# Designing a minibinder for an Arcicella plasmid stabilization protein

The surface this binder covers is a set of strands, rich in nonpolar side chains and bordered by loops, on a plasmid stabilization protein from Arcicella. All structures and binding outcomes here are computed, and none has been measured.

Target sequence: MERILKNIELERAAEIAYDSLKESSRNEIENSLKSVLKNNNQQNIELLPVAGDPKEYYIMNVGIYKVIFEREPDMLHVHAILSGSFGR

Starting binder, 93 residues: SPEEILAGFSPAERAELAETILILLRFVKKVVSDPEQRIEMMRKIVPRFSEEVEAFYEANRELFEAYLKSDSGDTDALLEAVLARERAILAAQ

Predicted complex (target, then binder):
């Protein structure tokens, strides 16, 4: 698994979560983040409003996971990777 | 109601809900400095996850909001307090 992508940086908590995933899930998340950098597919992404903060925070759905990231002009900064589904 | 949504959740499943919320709390506390804005942001984020996460957050809202207002980064203590409260509530039912 390649942890560092050219323009994608994982916070420590997100890195720990990412490293704990099986390879197929890691690949799916990596590919989705690459697509965000290229502005190719944004249908699975929602802007998170933060009052009084000019930074853009997003939540993206990748399979059962939710990826919280911050977008800068040429960088994605991933804050969290969480399961959004609890099997019921 | 939160109680109806969470009915049948095992202690392990409740711990998973708590862990998910703790990660969100750490994120919000890191990116938002104003305590009241932290609370508002959590209220917007939590429903985006699931009905179960929202129910668990509402059931323990006072503990989670107290954490957001505090200077403490001790999520282990918060987790312990939340799960202890959950056990006490279930034992009373």
């Amino acid at each position: 698994m390649e942890r560092i992508l050219k323009n994608i940086e994982l916070e420590r908590a997100a890195e720990i979560a990412y490293d704990s995933l099986k390879e197929s899930s890691r690949n799916e998340i990596e590919n989705s983040l690459k697509s965000v950098l290229k502005n190719n597919n944004q249908q699975n992404i929602e802007l998170l409003p933060v009052a009084g903060d000019p930074k853009e925070y997003y939540i993206m759905n990748v399979g059962i996971y939710k990826v919280i990231f911050e977008r800068e002009p040429d960088m994605l900064h991933v804050h969290a990777i969480l399961s959004g589904s609890f099997g019921r | 109601s939160p109680e109806e949504i969470l009915a049948g959740f095992s202690p392990a499943e409740r711990a998973e809900l708590a862990e998910t919320i703790l990660i969100l709390l750490r994120f919000v506390k890191k990116v938002v400095s104003d305590p009241e804005q932290r609370i508002e942001m959590m209220r917007k984020i939590v429903p985006r996850f699931s009905e179960e996460v929202e129910a668990f957050y509402e059931a323990n809202r006072e503990l989670f909001e107290a954490y957001l207002k505090s200077d403490s980064g001790d999520t282990d203590a918060l987790l312990e307090a939340v799960l202890a409260r959950e056990r006490a509530i279930l034992a009373a039912q």

Each round applies swaps to the best binder so far, called the parent sequence. Swapped residues always belong to the binder.

## Round 1: phenylalanine 9 to methionine, leucine 24 to histidine, serine 50 to alanine

Loop residue Phe9 rests against target Arg88, and Leu24, in helix 2, against target Leu82. Ser50, in another loop, grazes target Gly84 and Phe86. Do these swaps improve predicted binding?

No, they make it far worse, and no reliable complex emerges. Polar histidine may suit the leucine surface poorly.

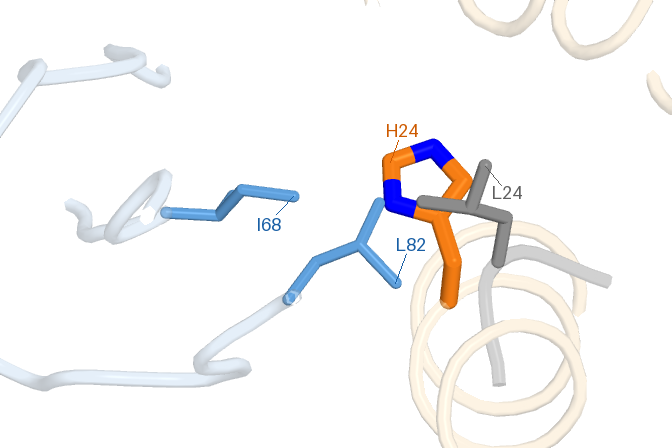
Leucine 24 to histidine near target Ile68 and Leu82, with the old side chain gray, the new one orange and target residues blue. Each close-up shows one of several predicted models, with close polar atoms joined by dashes; some don't hold up in repeat predictions, and the text doesn't count them.

## Round 2: isoleucine 23 to methionine, phenylalanine 27 to tryptophan

In helix 2, Ile23 touches target Leu82, while Phe27 lies against target Tyr57, Ile68 and His79. With only these differences, would predicted binding stay the same?

No, it would decrease. Both keep their partners, and Trp27 hydrogen-bonds to His79 while binder Lys30 stops doing so. The contacts leave the decline unexplained.

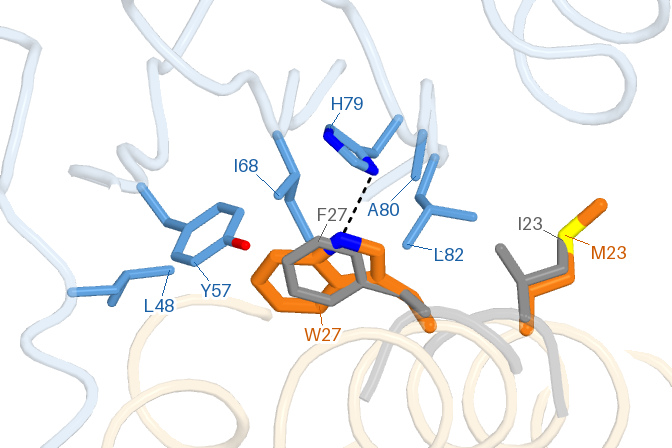
Phenylalanine 27 to tryptophan and isoleucine 23 to methionine, near target Tyr57, His79 and Leu82.

## Round 3: glutamate 16 to valine, phenylalanine 49 to valine, valine 53 to phenylalanine

Glu16 in helix 2 brushes target Phe86, which Val53 in helix 4 presses against. Loop residue Phe49 meets target Ile59, Lys66 and Leu82. Would this variant outcompete the parent sequence?

Plausibly not; they look evenly matched in the model. Val49 keeps only Lys66, and Phe53 has no lasting contact. Binder Val16 and Phe9 now pack against Phe86, perhaps offsetting the losses. The parent sequence stays.

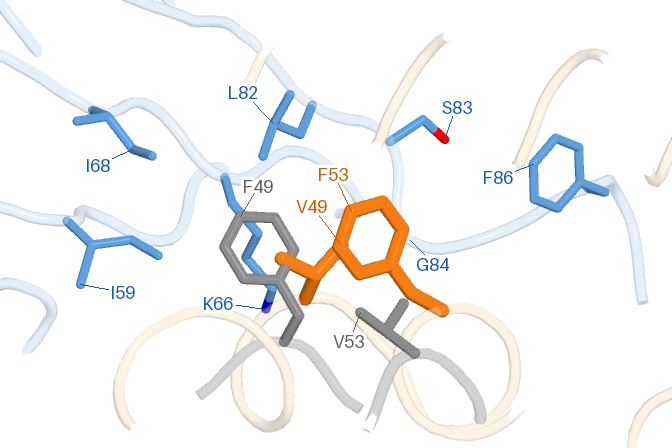
Phenylalanine 49 to valine and valine 53 to phenylalanine, near target Ile59, Lys66 and Phe86.

## Round 4: valine 31 to phenylalanine, phenylalanine 49 to glutamate

Val31, in helix 2, touches target Tyr57, and Phe49 covers target Ile59, Lys66 and Leu82. Would these swaps be worth keeping?

No, predicted binding declines sharply, with no dependable placement. Burying a charge beside Ile59 and Leu82 could be costly, as could crowding Tyr57.

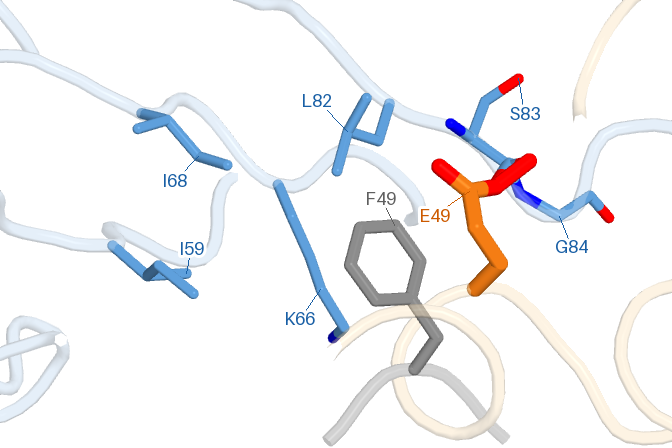
Phenylalanine 49 to glutamate near target Ile59, Lys66 and Leu82.

## Round 5: glutamate 16 to aspartate, isoleucine 23 to tyrosine, isoleucine 45 to threonine

Glu16 skims target Phe86, Ile23 meets target Leu82, and Ile45, in helix 3, meets target Leu48. Would this variant bind less well?

Yes, much less well by prediction, although Asp16 packs against Phe86 and Tyr23 hydrogen-bonds to the backbone of target Ala13 and Ala14. Thr45 still touches Leu48, but binder Arg48 no longer does. Weaker nonpolar cover there may outweigh the new bonds.

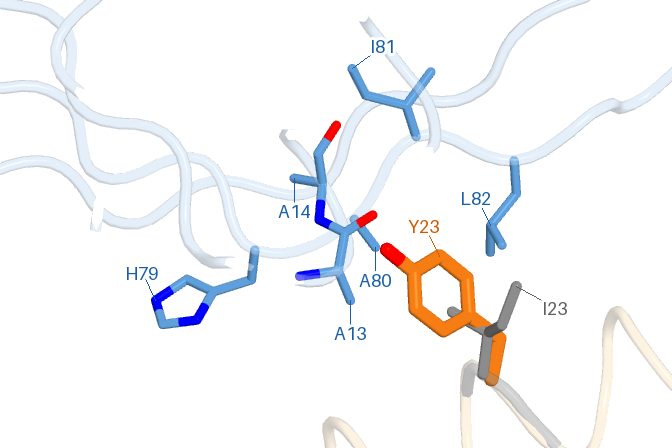
Isoleucine 23 to tyrosine near target Ala13, Ala14 and Leu82.

## Round 6: glutamate 16 to alanine, isoleucine 45 to phenylalanine, glutamate 52 to lysine

Ile45 sits against target Leu48. Glu16 lightly touches target Phe86, and Glu52, in helix 4, target Arg88. Is binding expected to improve?

No, it is predicted to be far worse, with no trustworthy pose. The ring may crowd Leu48, or lysine may repel Arg88.

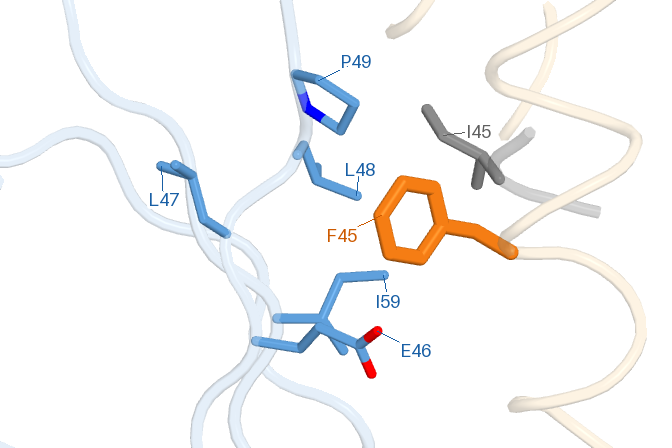
Isoleucine 45 to phenylalanine near target Leu48 and Pro49.

## Round 7: valine 31 to proline, glutamate 52 to leucine, valine 53 to leucine

Val31 contacts target Tyr57, Glu52 grazes target Arg88, and Val53 contacts target Phe86. Would predicted binding be unchanged?

No, it would drop steeply, and the binder's position becomes uncertain. Proline lacks a backbone amide hydrogen and could distort helix 2.

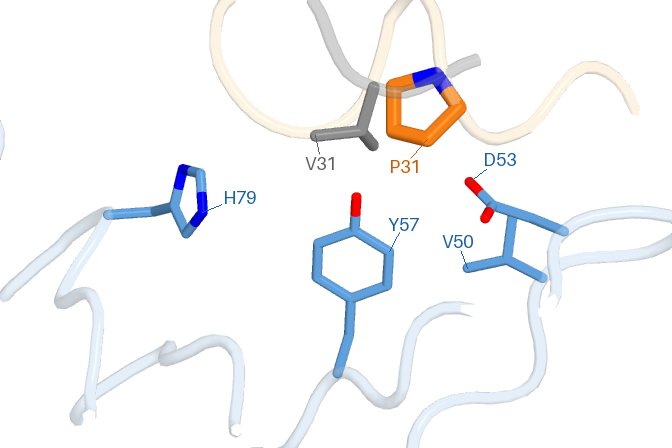
Valine 31 to proline, laid onto the earlier design's pose, near target Val50 and Tyr57.

## Round 8: phenylalanine 9 to tyrosine, lysine 30 to proline, phenylalanine 49 to glutamine

Phe9 touches target Arg88, and Phe49 target Ile59, Lys66 and Leu82. Lys30, in helix 2, forms a salt bridge with target Glu11 and a hydrogen bond with target His79. Would this variant outcompete the parent sequence?

No, it is predicted to lose badly, yielding no convincing complex. A helix-breaking proline and a polar residue at 49 are both plausible causes.

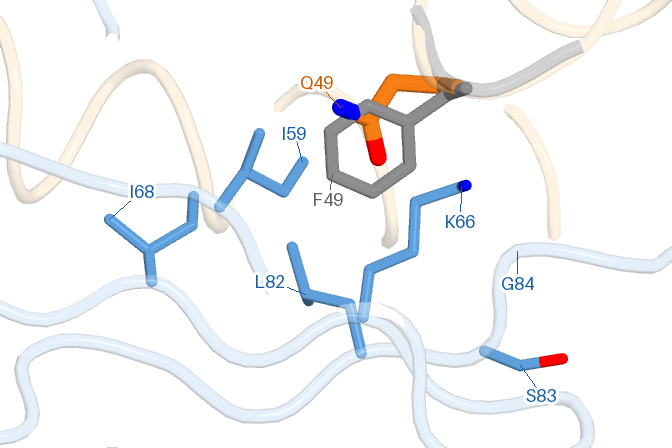
Phenylalanine 49 to glutamine, laid onto the earlier design's pose, near target Ile59 and Leu82.

## Round 9: phenylalanine 27 to leucine, phenylalanine 49 to glutamate, serine 50 to isoleucine

Phe27 covers target Tyr57, Ile68 and His79, and Phe49 target Ile59, Lys66 and Leu82. Ser50 brushes target Gly84 and Phe86. Are these swaps worth adopting?

No, computed binding falls greatly, and no pose is credible. Removing both rings probably strips much of the packing from the strands.

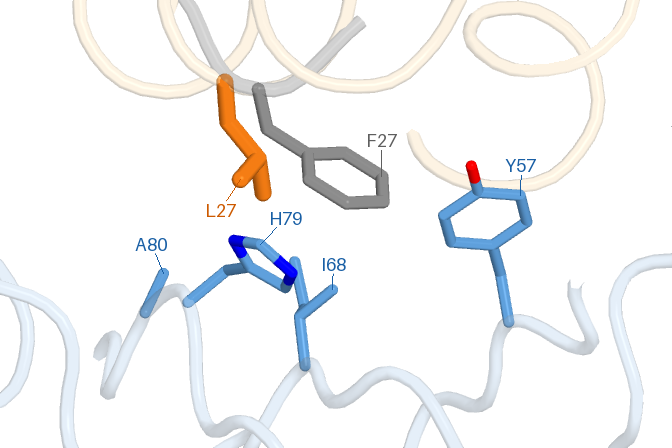
Phenylalanine 27 to leucine near target Tyr57, Ile68 and His79.

## Round 10: phenylalanine 9 to tyrosine, serine 50 to proline

Phe9 leans on target Arg88, while Ser50 only skims target Gly84 and Phe86. Would this variant bind less well?

No, it is predicted to bind better, and both swaps enter the parent sequence. Tyr9 keeps Arg88, and Pro50 settles against Gly84. Binder Arg48 gains packing with target Ile59, and binder Glu52 with Phe86. Proline may stiffen the loop in a useful shape, though neither swap is tested alone.

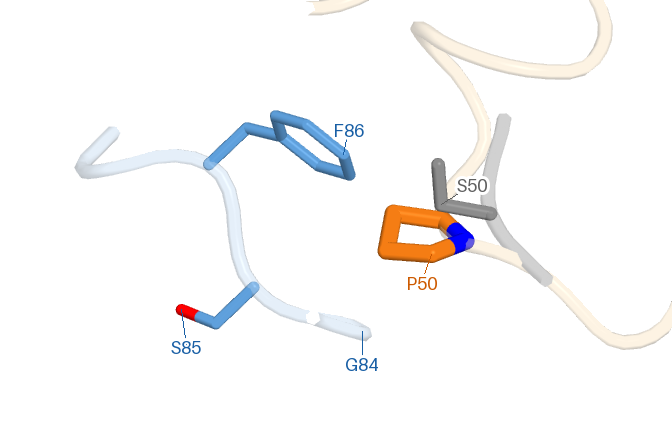
Serine 50 to proline near target Gly84, Ser85 and Phe86.

## Round 11: tyrosine 9 to leucine, glutamate 13 to lysine

Tyr9 packs against target Arg88, with which Glu13, in helix 2, forms a salt bridge. Do these swaps improve predicted binding?

No, they worsen it. Leu9 still touches Arg88, but the salt bridge goes, as does the backbone hydrogen bond from binder Gly8. Arg88 probably prefers an acidic neighbor.

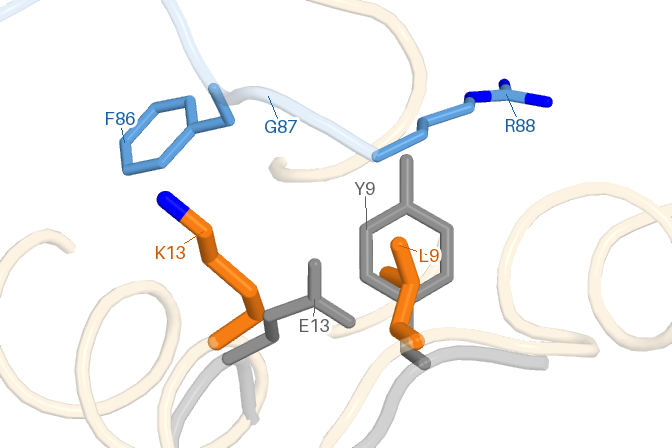
Glutamate 13 to lysine and tyrosine 9 to leucine, near target Gly87 and Arg88.

## Round 12: lysine 44 to threonine, arginine 48 to lysine, glutamate 86 to glutamine

In helix 3, Lys44 touches target Pro49. Arg48 packs against target Glu46, Leu48 and Ile59, forms a salt bridge with Glu46 and makes a backbone hydrogen bond with target Lys66. Glu86, in helix 5, has no regular contact. Would predicted binding stay the same?

No, it would increase, so all three swaps carry forward. Lys48 preserves arginine's interactions, Thr44 merely grazes the target, and Gln86 stays clear. These contacts do not account for the gain.

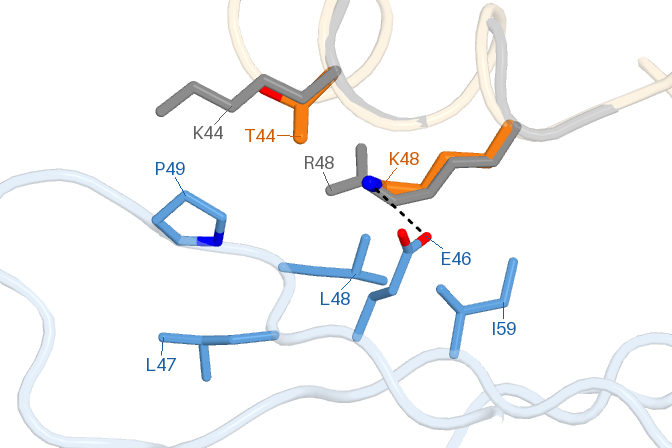
Arginine 48 to lysine and lysine 44 to threonine, near target Glu46, Leu48 and Pro49.

## Round 13: valine 31 to isoleucine, alanine 84 to glutamate, leucine 90 to aspartate

Val31 meets target Tyr57, while Ala84 and Leu90, in helix 5, make no persistent target contact. Would this variant outcompete the parent sequence?

No, the model suggests it would lose. Ile31 keeps Tyr57, but binder Val32 leaves target Val50. The new acids stay off the interface and might unsettle the binder's fold.

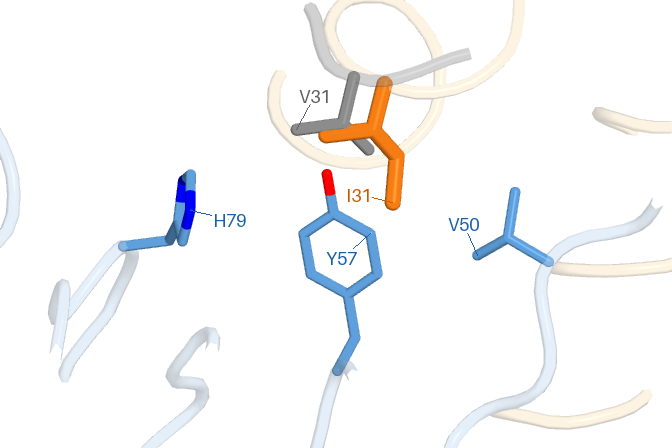
Valine 31 to isoleucine near target Val50 and Tyr57.

## Round 14: glycine 8 to tyrosine, valine 31 to asparagine, lysine 48 to tryptophan

Loop residue Gly8 makes a backbone hydrogen bond with target Arg88, and Val31 touches target Tyr57. Lys48 engages target Glu46, Leu48, Ile59 and Lys66. Would these swaps be worth keeping?

No, predicted binding declines severely. Asn31 hydrogen-bonds to Tyr57, and Trp48 spreads toward target Asn44 and Asn61, but the Glu46 salt bridge is gone. Binder Tyr8 and Tyr9 lose Arg88, and packing on target Phe86 thins. The new contacts apparently cannot repay these losses.

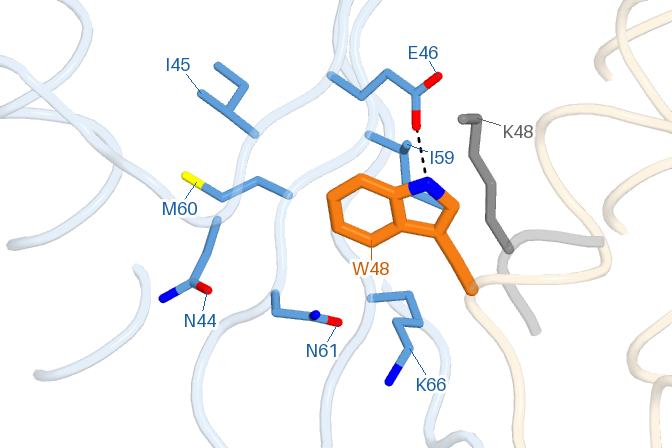
Lysine 48 to tryptophan near target Glu46, Ile59 and Asn61.

## Round 15: glutamate 13 to aspartate, leucine 24 to glutamate, phenylalanine 49 to tyrosine

Glu13 pairs with target Arg88. Leu24 and Phe49 share target Leu82, and Phe49 also meets target Ile59 and Lys66. Would this variant bind less well?

Yes, far less well by prediction, with no reliable arrangement. Placing a charge and a hydroxyl beside Leu82 may be responsible.

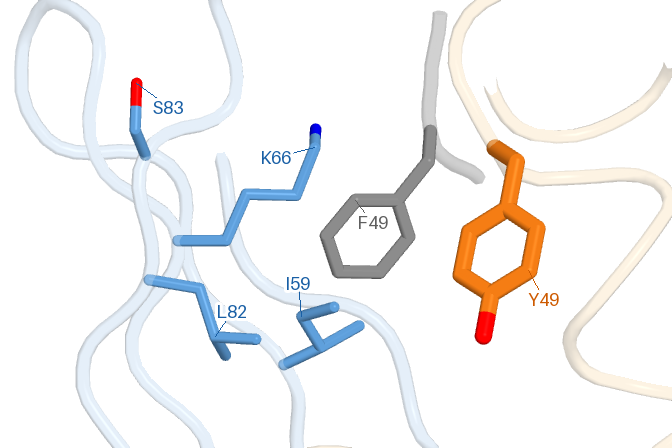
Phenylalanine 49 to tyrosine, laid onto the earlier design's pose, near target Ile59 and Leu82.

## Round 16: phenylalanine 27 to leucine, valine 31 to tyrosine, valine 53 to tyrosine

Phe27 contacts target Tyr57, Ile68 and His79. Val31 also touches Tyr57, and Val53 touches target Phe86. Does predicted binding improve?

No, it becomes much worse, and the placement is unresolved. Leucine may underfill its site while the tyrosines crowd theirs.

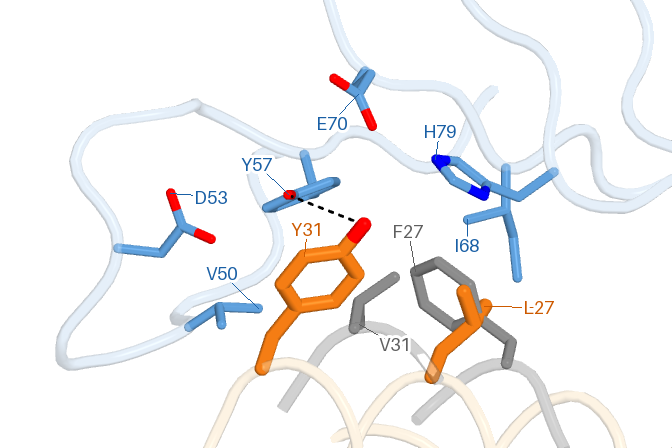
Valine 31 to tyrosine and phenylalanine 27 to leucine, near target Tyr57, Ile68 and His79.

## What this target wants

The best design comes from round 12 and carries Tyr9, Thr44, Lys48, Pro50 and Gln86. Its interface is confidently modelled, and it is predicted to bind far better than the start.

Final binder: SPEEILAGYSPAERAELAETILILLRFVKKVVSDPEQRIEMMRTIVPKFPEEVEAFYEANRELFEAYLKSDSGDTDALLEAVLARQRAILAAQ

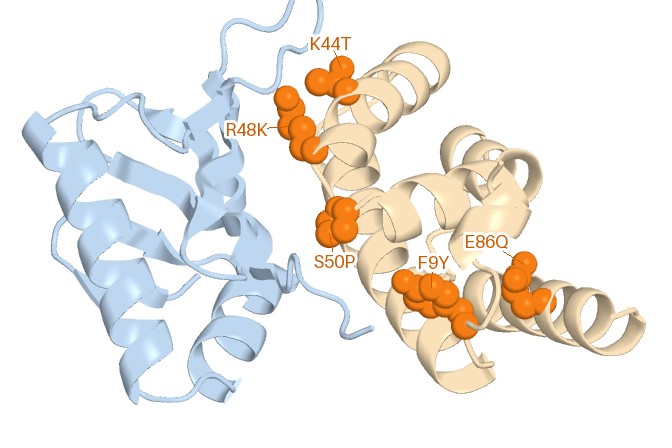
The final complex, with the target pale blue, the binder pale orange and side chains changed from the start as orange spheres.

The predictions favor a nonpolar center. Binder Phe27 and Phe49 cover the strands, Ile23 and Leu24 meet target Leu82, Val31 meets target Tyr57, and Ile45 meets target Leu48. Binder Leu17, Thr20 and Val53 gather around target Phe86, with Pro50 against target Gly84.

At the edges, they favor complementary charges: binder Glu13 for target Arg88, supported by Gly8 and Tyr9, and binder Lys48 for target Glu46.

They disfavor polar residues at binder positions 24 and 49, proline in helix 2, bulk at 31 and a positive charge at 13. Because every round combines swaps, these single-position preferences remain inferences.